# Shaping a nanobody against a site-specific integrase

The target is a site-specific integrase from Gammaproteobacteria, possibly just one domain of it.

Target sequence: MSKSPFIESIRNVLRTKRYSLKTEKAYLYWVRKFIYFHQKRHPAQLREAAIEQFLTHLAVEAKVSPLTQNQALCALIFMYRHVLNVELEHMQFQFAKTPK

Starting nanobody, numbered sequentially rather than by an antibody scheme: QVQLVEYGGGSVQAGGYLRLSCVASGSIDDDYLMGWYRQAPGKERELVASILFKVITLYADSVKGRFTISRDNAKNTVYLQMNSLKPEDTAVYYCAALLMMNLGLLYWGQGTQVTVSS

The two are predicted to dock like this:
Amino acid sequence: MSKSPFIESIRNVLRTKRYSLKTEKAYLYWVRKFIYFHQKRHPAQLREAAIEQFLTHLAVEAKVSPLTQNQALCALIFMYRHVLNVELEHMQFQFAKTPK
Amino acid sequence: QVQLVEYGGGSVQAGGYLRLSCVASGSIDDDYLMGWYRQAPGKERELVASILFKVITLYADSVKGRFTISRDNAKNTVYLQMNSLKPEDTAVYYCAALLMMNLGLLYWGQGTQVTVSS
Repeated sequence: MSKSPFIESIRNVLRTKRYSLKTEKAYLYWVRKFIYFHQKRHPAQLREAAIEQFLTHLAVEAKVSPLTQNQALCALIFMYRHVLNVELEHMQFQFAKTPK
Repeated sequence: QVQLVEYGGGSVQAGGYLRLSCVASGSIDDDYLMGWYRQAPGKERELVASILFKVITLYADSVKGRFTISRDNAKNTVYLQMNSLKPEDTAVYYCAALLMMNLGLLYWGQGTQVTVSS
């Protein structure tokens, strides 16, 4: 599978900022999941509503833990703020609950 | 290592207000996702509000418009202003810090009780 130039740019920014390797892997995982969820659209074409939809999907349909949803949130906010240089503001999404 | 201590809990009448503070013993900066959670008896712990970079704020629907999260990194403190309190807000409130640079580092405070009487 060919490496996306966009994914490599995210990896380079994470490494420049000295993020841990474990966090780098988690962030790239969530970025790829986000892109796939939105039918492989480039994140530069997406904004807060797309993030809200994905995070709500994680909570409601995938039923991830609150910690997992927070990790996805961190990954996406990092990408938009530090890689795409987009200022994100108030967002609203369904919060994940601890599984029974 | 960060240790978090919550202050400002107590008992108030419905319609009242409280301000919670979360003081960190270690330095916190913009690379921490700071949040307030609450847990009512017999219920799961839920996220109430979170803040990243002082300007990216998120609120649960049940508190939006009534609660405001803010942070003062110079004082290593995160605040939760709680207005128009309802009996349903009764819970133990916990401060949490998640380090963006290392997602394995999640710190919790001991919690502070908030009780809202009708």

Every structure and every effect on binding here is a computational prediction, not a measurement.

## Trial 1

Consider p.Tyr59Trp/p.Met100Trp/p.Leu103Thr. In the binder's CDR2, Tyr59 grazes target Phe95. In CDR3, Met100 packs against target Cys74 and Leu103 against Thr23, Tyr27 and Gln71, with backbone hydrogen bonds to Tyr27 and Thr23, respectively. Can this variant out-bind the starting sequence?

No, it is predicted to fall short, and the start remains the parent sequence. No reliable pose emerges. Tryptophan may crowd the site, or threonine may underfill it, but we cannot separate the mutations.

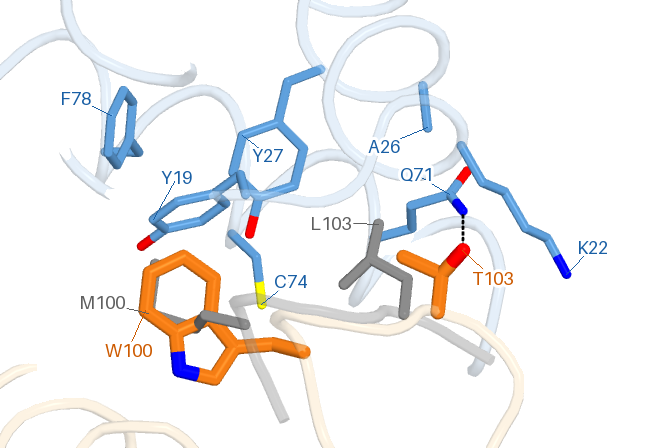
Binder p.Met100Trp/p.Leu103Thr near target Tyr27, Gln71 and Cys74, with old side chains gray, new ones orange and target residues blue. These views use one predicted model apiece and draw its polar contacts as dashes; a bond that most other predictions lack is treated as absent in the text.

## Trial 2

In CDR2, p.Leu52Trp/p.Val55Phe replaces a leucine resting on target Ile77 and a valine brushing target Glu89 and His90. How well does this binder bind?

Probably less well than before, by prediction, so the parent sequence stays. The variant cannot be placed with confidence; perhaps the loop lacks room for one or both rings.

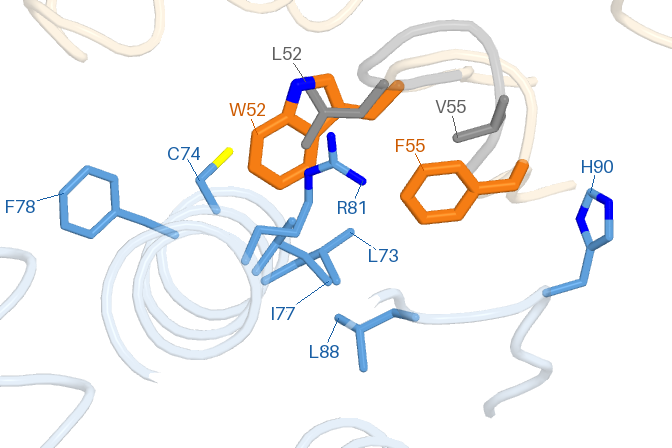
Binder p.Leu52Trp/p.Val55Phe near target Ile77, Leu88 and His90.

## Trial 3

The CDR3 mutation p.Leu98Asp changes a residue only lightly touching target Asn70 and Cys74. Is it harmful or helpful?

Harmful, the prediction suggests, and it is dropped. No dependable pose is found. Even a light contact can shield a side chain from water, which could make aspartate's charge costly here.

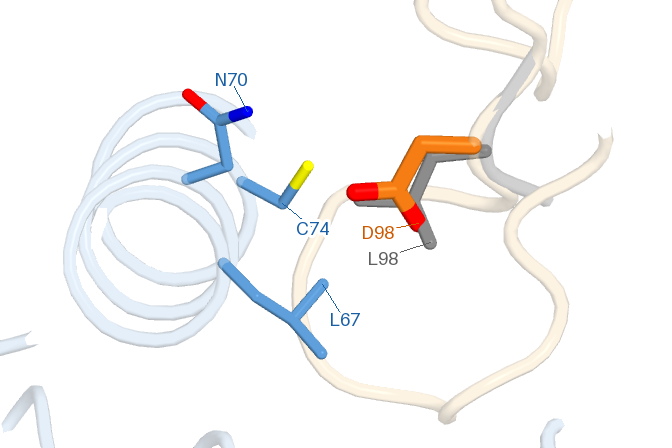
Binder p.Leu98Asp, laid onto the parent's pose, beside target Leu67, Asn70 and Cys74.

## Trial 4

Leu58 in CDR2 sits against target Leu73, Met91 and Phe93. Would you estimate that p.Leu58Met improves, impairs or maintains binding?

It likely improves predicted binding, and the variant becomes the parent sequence. Methionine keeps Leu73 and Phe93 and trades Met91 for Phe95. Its longer, flexible chain plausibly fits this broad hydrophobic patch better.

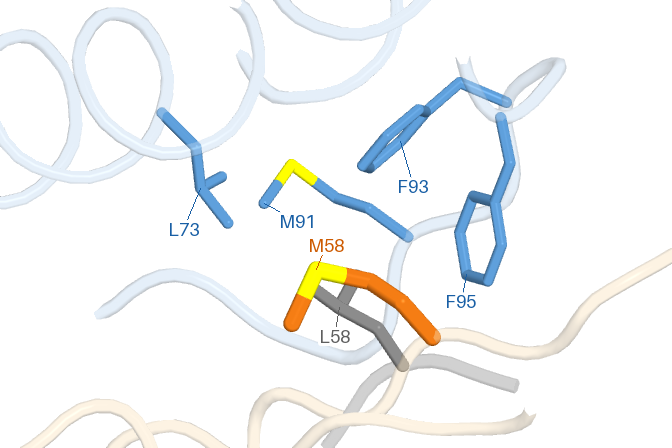
Binder p.Leu58Met among target Leu73, Met91, Phe93 and Phe95.

## Trial 5

Met101 in CDR3 lies against target Tyr19, while its backbone hydrogen-bonds to Thr23 and to the backbone of Ser20. Could p.Met101Arg give the binder a tighter hold?

Yes, a tighter hold is predicted, and arginine is carried forward. Those contacts persist, although binder Leu103 leaves target Cys74. Arginine can lay its positive charge against an aromatic ring, which might help, but the contacts alone do not explain the gain.

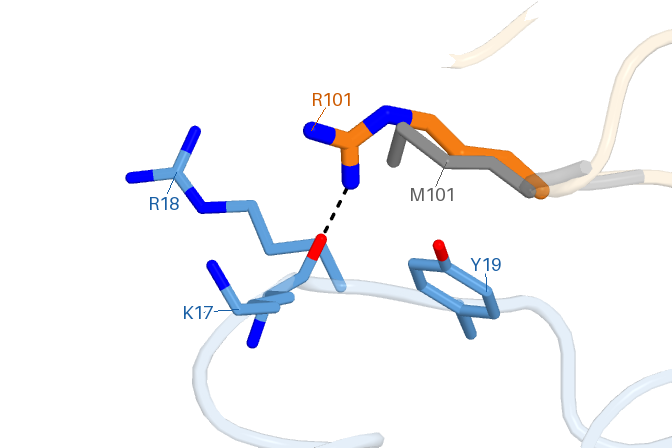
Binder p.Met101Arg near target Lys17, Arg18 and Tyr19.

## Trial 6

Now take p.Leu33Lys/p.Tyr59Asn. Leu33 in CDR1 nestles against target Asn70, Leu73 and Cys74, and Tyr59 now makes a backbone hydrogen bond to target Gln92. Can this variant out-bind the parent sequence?

No, it is predicted to fall far short and is discarded. Its pose is unresolved. Burying lysine's charge against a largely nonpolar helix face is a plausible cause, though losing the tyrosine ring may also matter.

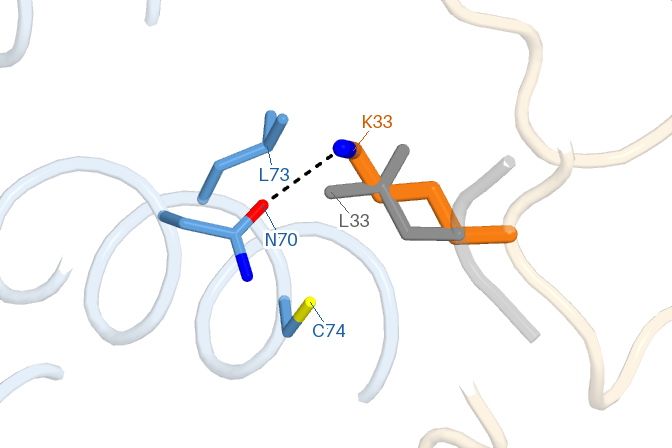
Binder p.Leu33Lys beside target Asn70, Leu73 and Cys74.

## Trial 7

Asn102 in CDR3 just skims target Thr23. After p.Asn102His, how well does the binder bind?

Probably less well in the model, so asparagine stays. Histidine also skims Thr23, and binder Leu103 regains Cys74. However, binder Val55 and Arg101 lose their backbone hydrogen bonds to target His90 and Ser20, respectively. Position 102 may matter through the shape it gives the loop.

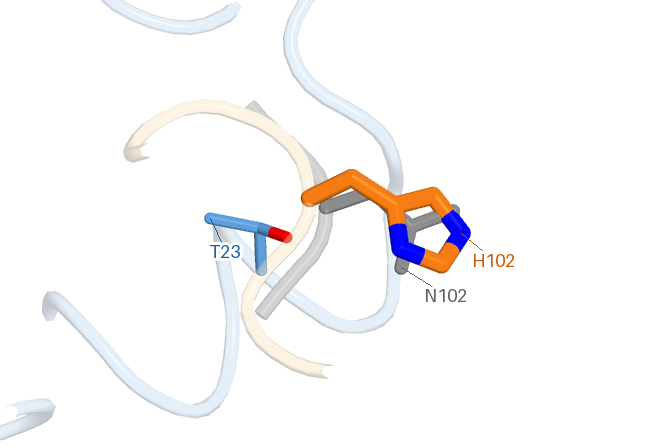
Binder p.Asn102His beside target Thr23.

## Trial 8

Phe53 in CDR2 leans on target Ile77 and Arg81, while Gly104 in CDR3 has no lasting target contact. Is p.Phe53Tyr/p.Gly104Asn harmful or helpful?

Helpful, according to the prediction, and both mutations enter the parent sequence. Tyr53 preserves the ring's packing and adds a hydrogen bond to target His82. Asn104 meets target Lys22 and hydrogen-bonds to it. Each offers a polar group to a polar neighbor, so either could account for the gain.

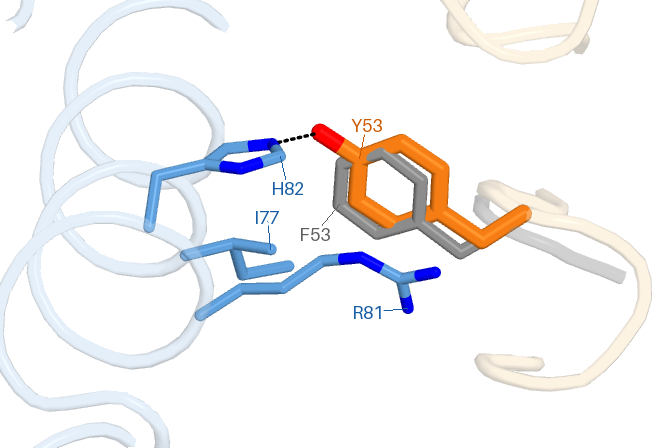
Binder p.Phe53Tyr with target Ile77, Arg81 and His82.

## Trial 9

With p.Tyr53Arg/p.Leu98Ala/p.Leu106Thr, we replace the tyrosine touching target Ile77, Arg81 and His82, along with two CDR3 leucines. Leu98 grazes target Leu67, Asn70 and Cys74, and Leu106 grazes Leu67. Does this improve, impair or maintain binding?

It likely impairs predicted binding severely, and the parent sequence stands. No trustworthy pose remains. Arginine could be repelled by target Arg81, and the smaller side chains remove hydrophobic surface, but their shares are unknown.

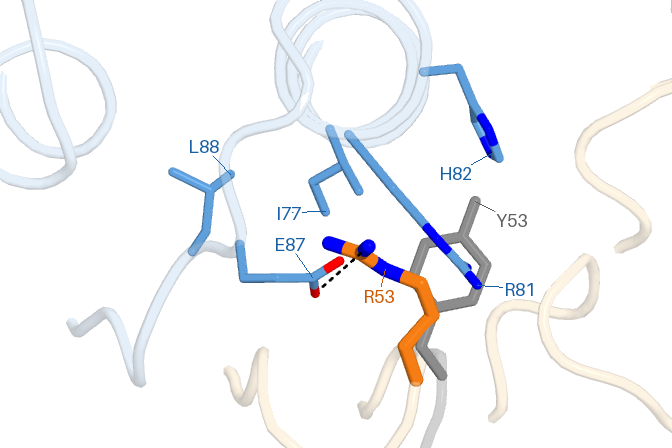
Binder p.Tyr53Arg near target Ile77, Arg81 and His82.

## Trial 10

Ile56 in CDR2 packs against target Ile77 and Leu88, and Asn102 lightly touches target Ser20 and Thr23. Could p.Ile56Phe/p.Asn102His tighten the hold?

No, a much looser hold is predicted, and the pair is set aside. Both new residues keep the old partners. Elsewhere, binder Leu33 loses target Leu73, while binder Thr57 and Met58 lose a backbone hydrogen bond and packing, respectively, with target Met91. His102 was unfavorable alone, making it a suspect, though this trial cannot clear Phe56.

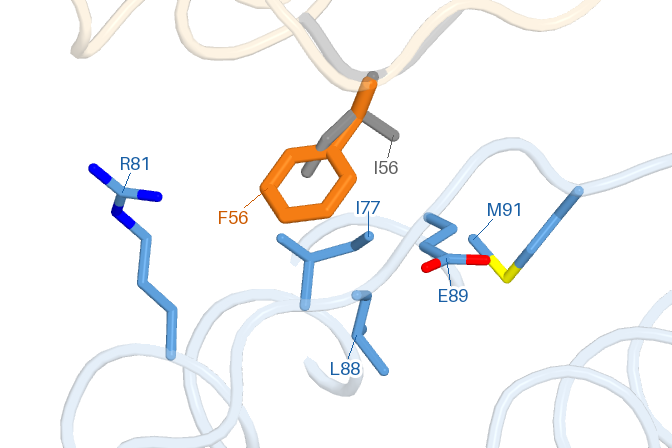
Binder p.Ile56Phe near target Ile77, Leu88 and Met91.

## Trial 11

Consider p.Ile56Phe/p.Met58Phe/p.Leu99Asp. Ile56 contacts target Ile77 and Leu88, Met58 now spans target Leu73, Met91, Phe93 and Phe95, and Leu99 in CDR3 has no steady partner. Can this variant out-bind the parent sequence?

Yes, it is predicted to, and all three mutations are kept. The phenylalanines retain those partners and Asp99 stays off the target, while binder Thr57 loses its contacts with target His90 and Met91. The rings may fill the hydrophobic surface more fully, though no mutation is isolated. Phe56 is at least tolerated, which deepens suspicion of His102.

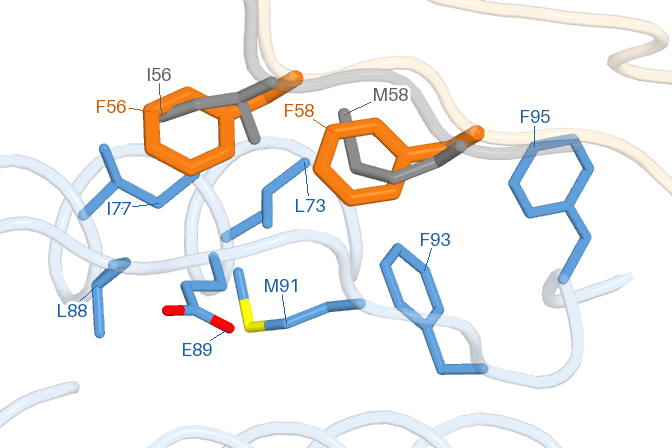
Binder p.Ile56Phe/p.Met58Phe against target Leu73, Ile77, Leu88, Met91, Phe93 and Phe95.

## Trial 12

Binder Tyr53 still rests on target Ile77 and Arg81 and hydrogen-bonds to His82. After p.Tyr53Met, how well does the binder bind?

Probably far less well, the model suggests, so tyrosine stays. Methionine keeps the packing partners and binder Phe56 reaches Arg81, but the His82 bond disappears. This single mutation suggests that hydrophobicity is not enough: the flat ring, its hydroxyl or both seem to matter.

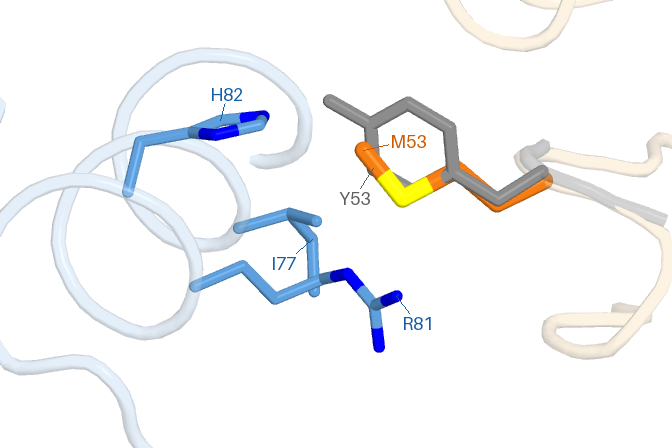
Binder p.Tyr53Met with target Ile77, Arg81 and His82.

## Trial 13

Binder Phe58 covers target Leu73, Met91, Phe93 and Phe95, and its neighbor Tyr59 brushes the last two. Is p.Phe58Tyr/p.Tyr59Lys harmful or helpful?

Very harmful in the prediction, and neither mutation is kept. The pose shifts, leaving Tyr58 packed only on Phe95, which Lys59 grazes. Binder Leu33, Tyr37 and Glu44 lose contacts with target Cys74, Asn70 and Thr98, respectively, while binder Leu52 gains Cys74 and Tyr53 hydrogen-bonds to Glu87. A hydroxyl may be unwelcome in the nonpolar patch, although every variant replacing Tyr59 has also fared poorly.

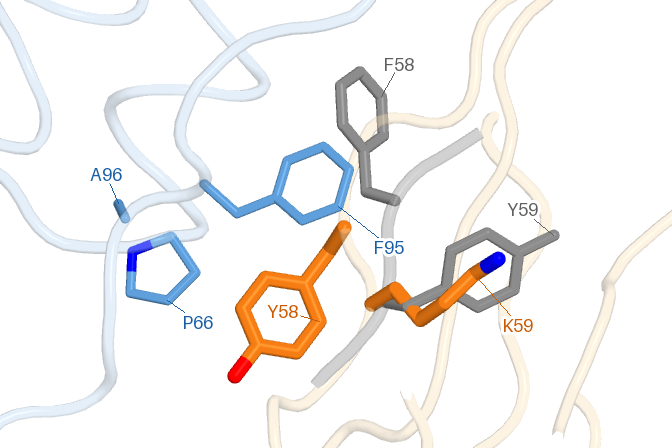
Binder p.Phe58Tyr/p.Tyr59Lys near target Pro66, Phe95 and Ala96, with the parent laid onto the variant's pose.

## Trial 14

Leu103 in CDR3 fits against target Thr23, Tyr27 and Gln71, with a backbone hydrogen bond to Thr23. Does p.Leu103Phe improve, impair or maintain binding?

It likely impairs it greatly, as modelled, so leucine remains. Phenylalanine keeps Thr23 and Gln71 but exchanges Tyr27 for Ala26, and binder Leu106 comes off target Leu67. The rigid ring seems to fit poorly between the helices where the smaller, branched leucine sits.

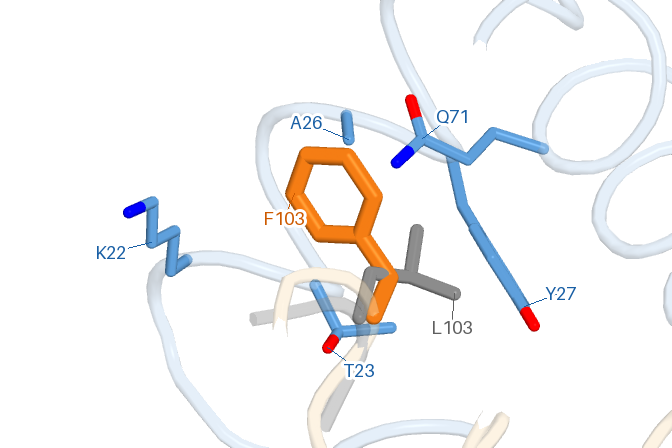
Binder p.Leu103Phe among target Thr23, Ala26, Tyr27 and Gln71.

## Trial 15

Val55 in CDR2 now has no persistent target contact, while Leu106 in CDR3 lies against target Leu67. Could p.Val55Ser/p.Leu106Gln give a tighter hold?

Yes, the predicted hold is tighter, and this becomes the parent sequence. Ser55 has no steady partner and Gln106 only grazes Leu67. Elsewhere, binder Phe56 gains packing on target Glu89, Leu98 packs on Asn70, and Leu103 adds a backbone hydrogen bond to Gln71. Polar residues at the rim may let the loops settle, but we cannot credit either individually.

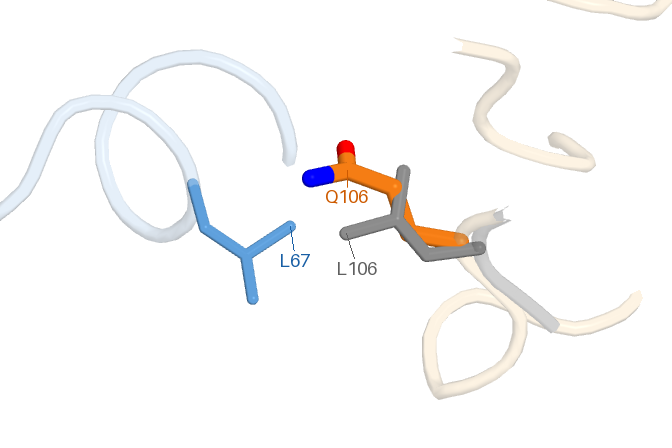
Binder p.Leu106Gln beside target Leu67.

## Trial 16

Binder Phe56 touches target Ile77, Leu88, Glu89 and Met91. Arg101 lies on target Tyr19, with backbone hydrogen bonds to Ser20 and Thr23. Can the p.Phe56Tyr/p.Arg101Trp variant out-bind the parent sequence?

No, it is expected to fall short, and the parent is retained. Tyr56 hydrogen-bonds to the Leu88 backbone but gives up Glu89 and Met91. Trp101 keeps Tyr19 and Thr23 but loses the Ser20 bond, while binder Leu33 regains target Leu73. Either loss could outweigh the new contacts.

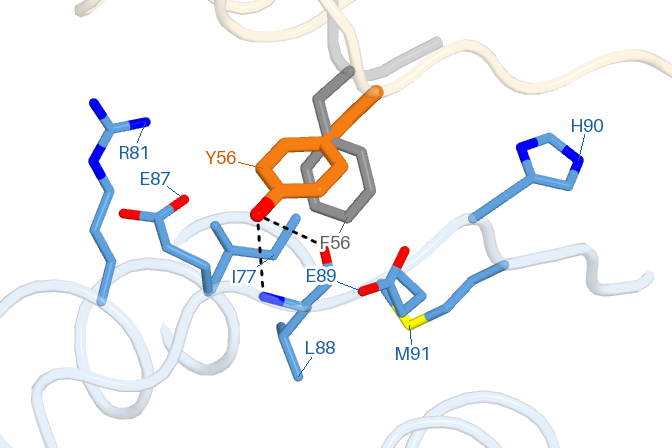
Binder p.Phe56Tyr near target Ile77, Leu88, Glu89 and Met91.

## What does this target want from a binder?

The best design comes from trial 15 and carries p.Phe53Tyr/p.Val55Ser/p.Ile56Phe/p.Leu58Phe/p.Leu99Asp/p.Met101Arg/p.Gly104Asn/p.Leu106Gln. It is predicted to bind far better than the start, with a confidently modelled interface.

Final sequence: QVQLVEYGGGSVQAGGYLRLSCVASGSIDDDYLMGWYRQAPGKERELVASILYKSFTFYADSVKGRFTISRDNAKNTVYLQMNSLKPEDTAVYYCAALDMRNLNLQYWGQGTQVTVSS

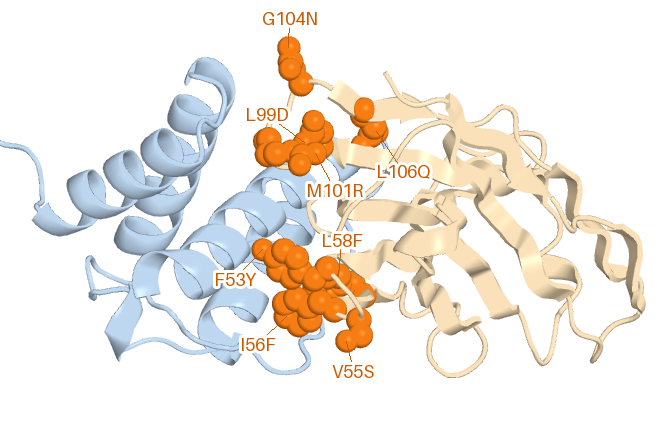
The final complex, with the target pale blue, the binder pale orange and side chains that differ from the start as orange spheres.

In CDR2, the predictions favor hydrophobic and aromatic side chains: Leu52 on target Ile77, Tyr53 on Ile77 and Arg81, Phe56 across Ile77, Leu88, Glu89 and Met91, and Phe58 across Leu73, Met91, Phe93 and Phe95. Both phenylalanines arrived in one combination, so their separate value is uncertain.

Along the target's helices, they favor keeping aliphatic binder residues: Leu33 on Asn70 and Cys74, Leu98 on Leu67 and Asn70, Met100 on Cys74, and Leu103 among Thr23, Tyr27, Gln71 and Cys74. Binder Arg101 suits target Tyr19, and the CDR3 backbone hydrogen-bonds to Ser20, Thr23, Tyr27 and Gln71.

The unmutated framework adds hydrogen bonds from Tyr37, the Arg45 backbone and Lys64 to target Asn70, Thr98 and Gln92, respectively, while binder Leu47 and Ala60 pack on Phe95. Polar residues appear acceptable at binder positions 55, 99, 104 and 106, although the Asn104 and Tyr53 hydrogen bonds from trial 8 are not evident in the final model.

What should we avoid? Single mutations argue against methionine at binder position 53, aspartate at 98, histidine at 102 and phenylalanine at 103. Combined mutations cast less certain doubt on positive charge at 33 or 53, tryptophan at 52, 100 or 101, tyrosine at 56 or 58, and replacing Tyr59. Overall, the predictions favor close-fitting nonpolar packing that leaves CDR3's backbone hydrogen bonds intact.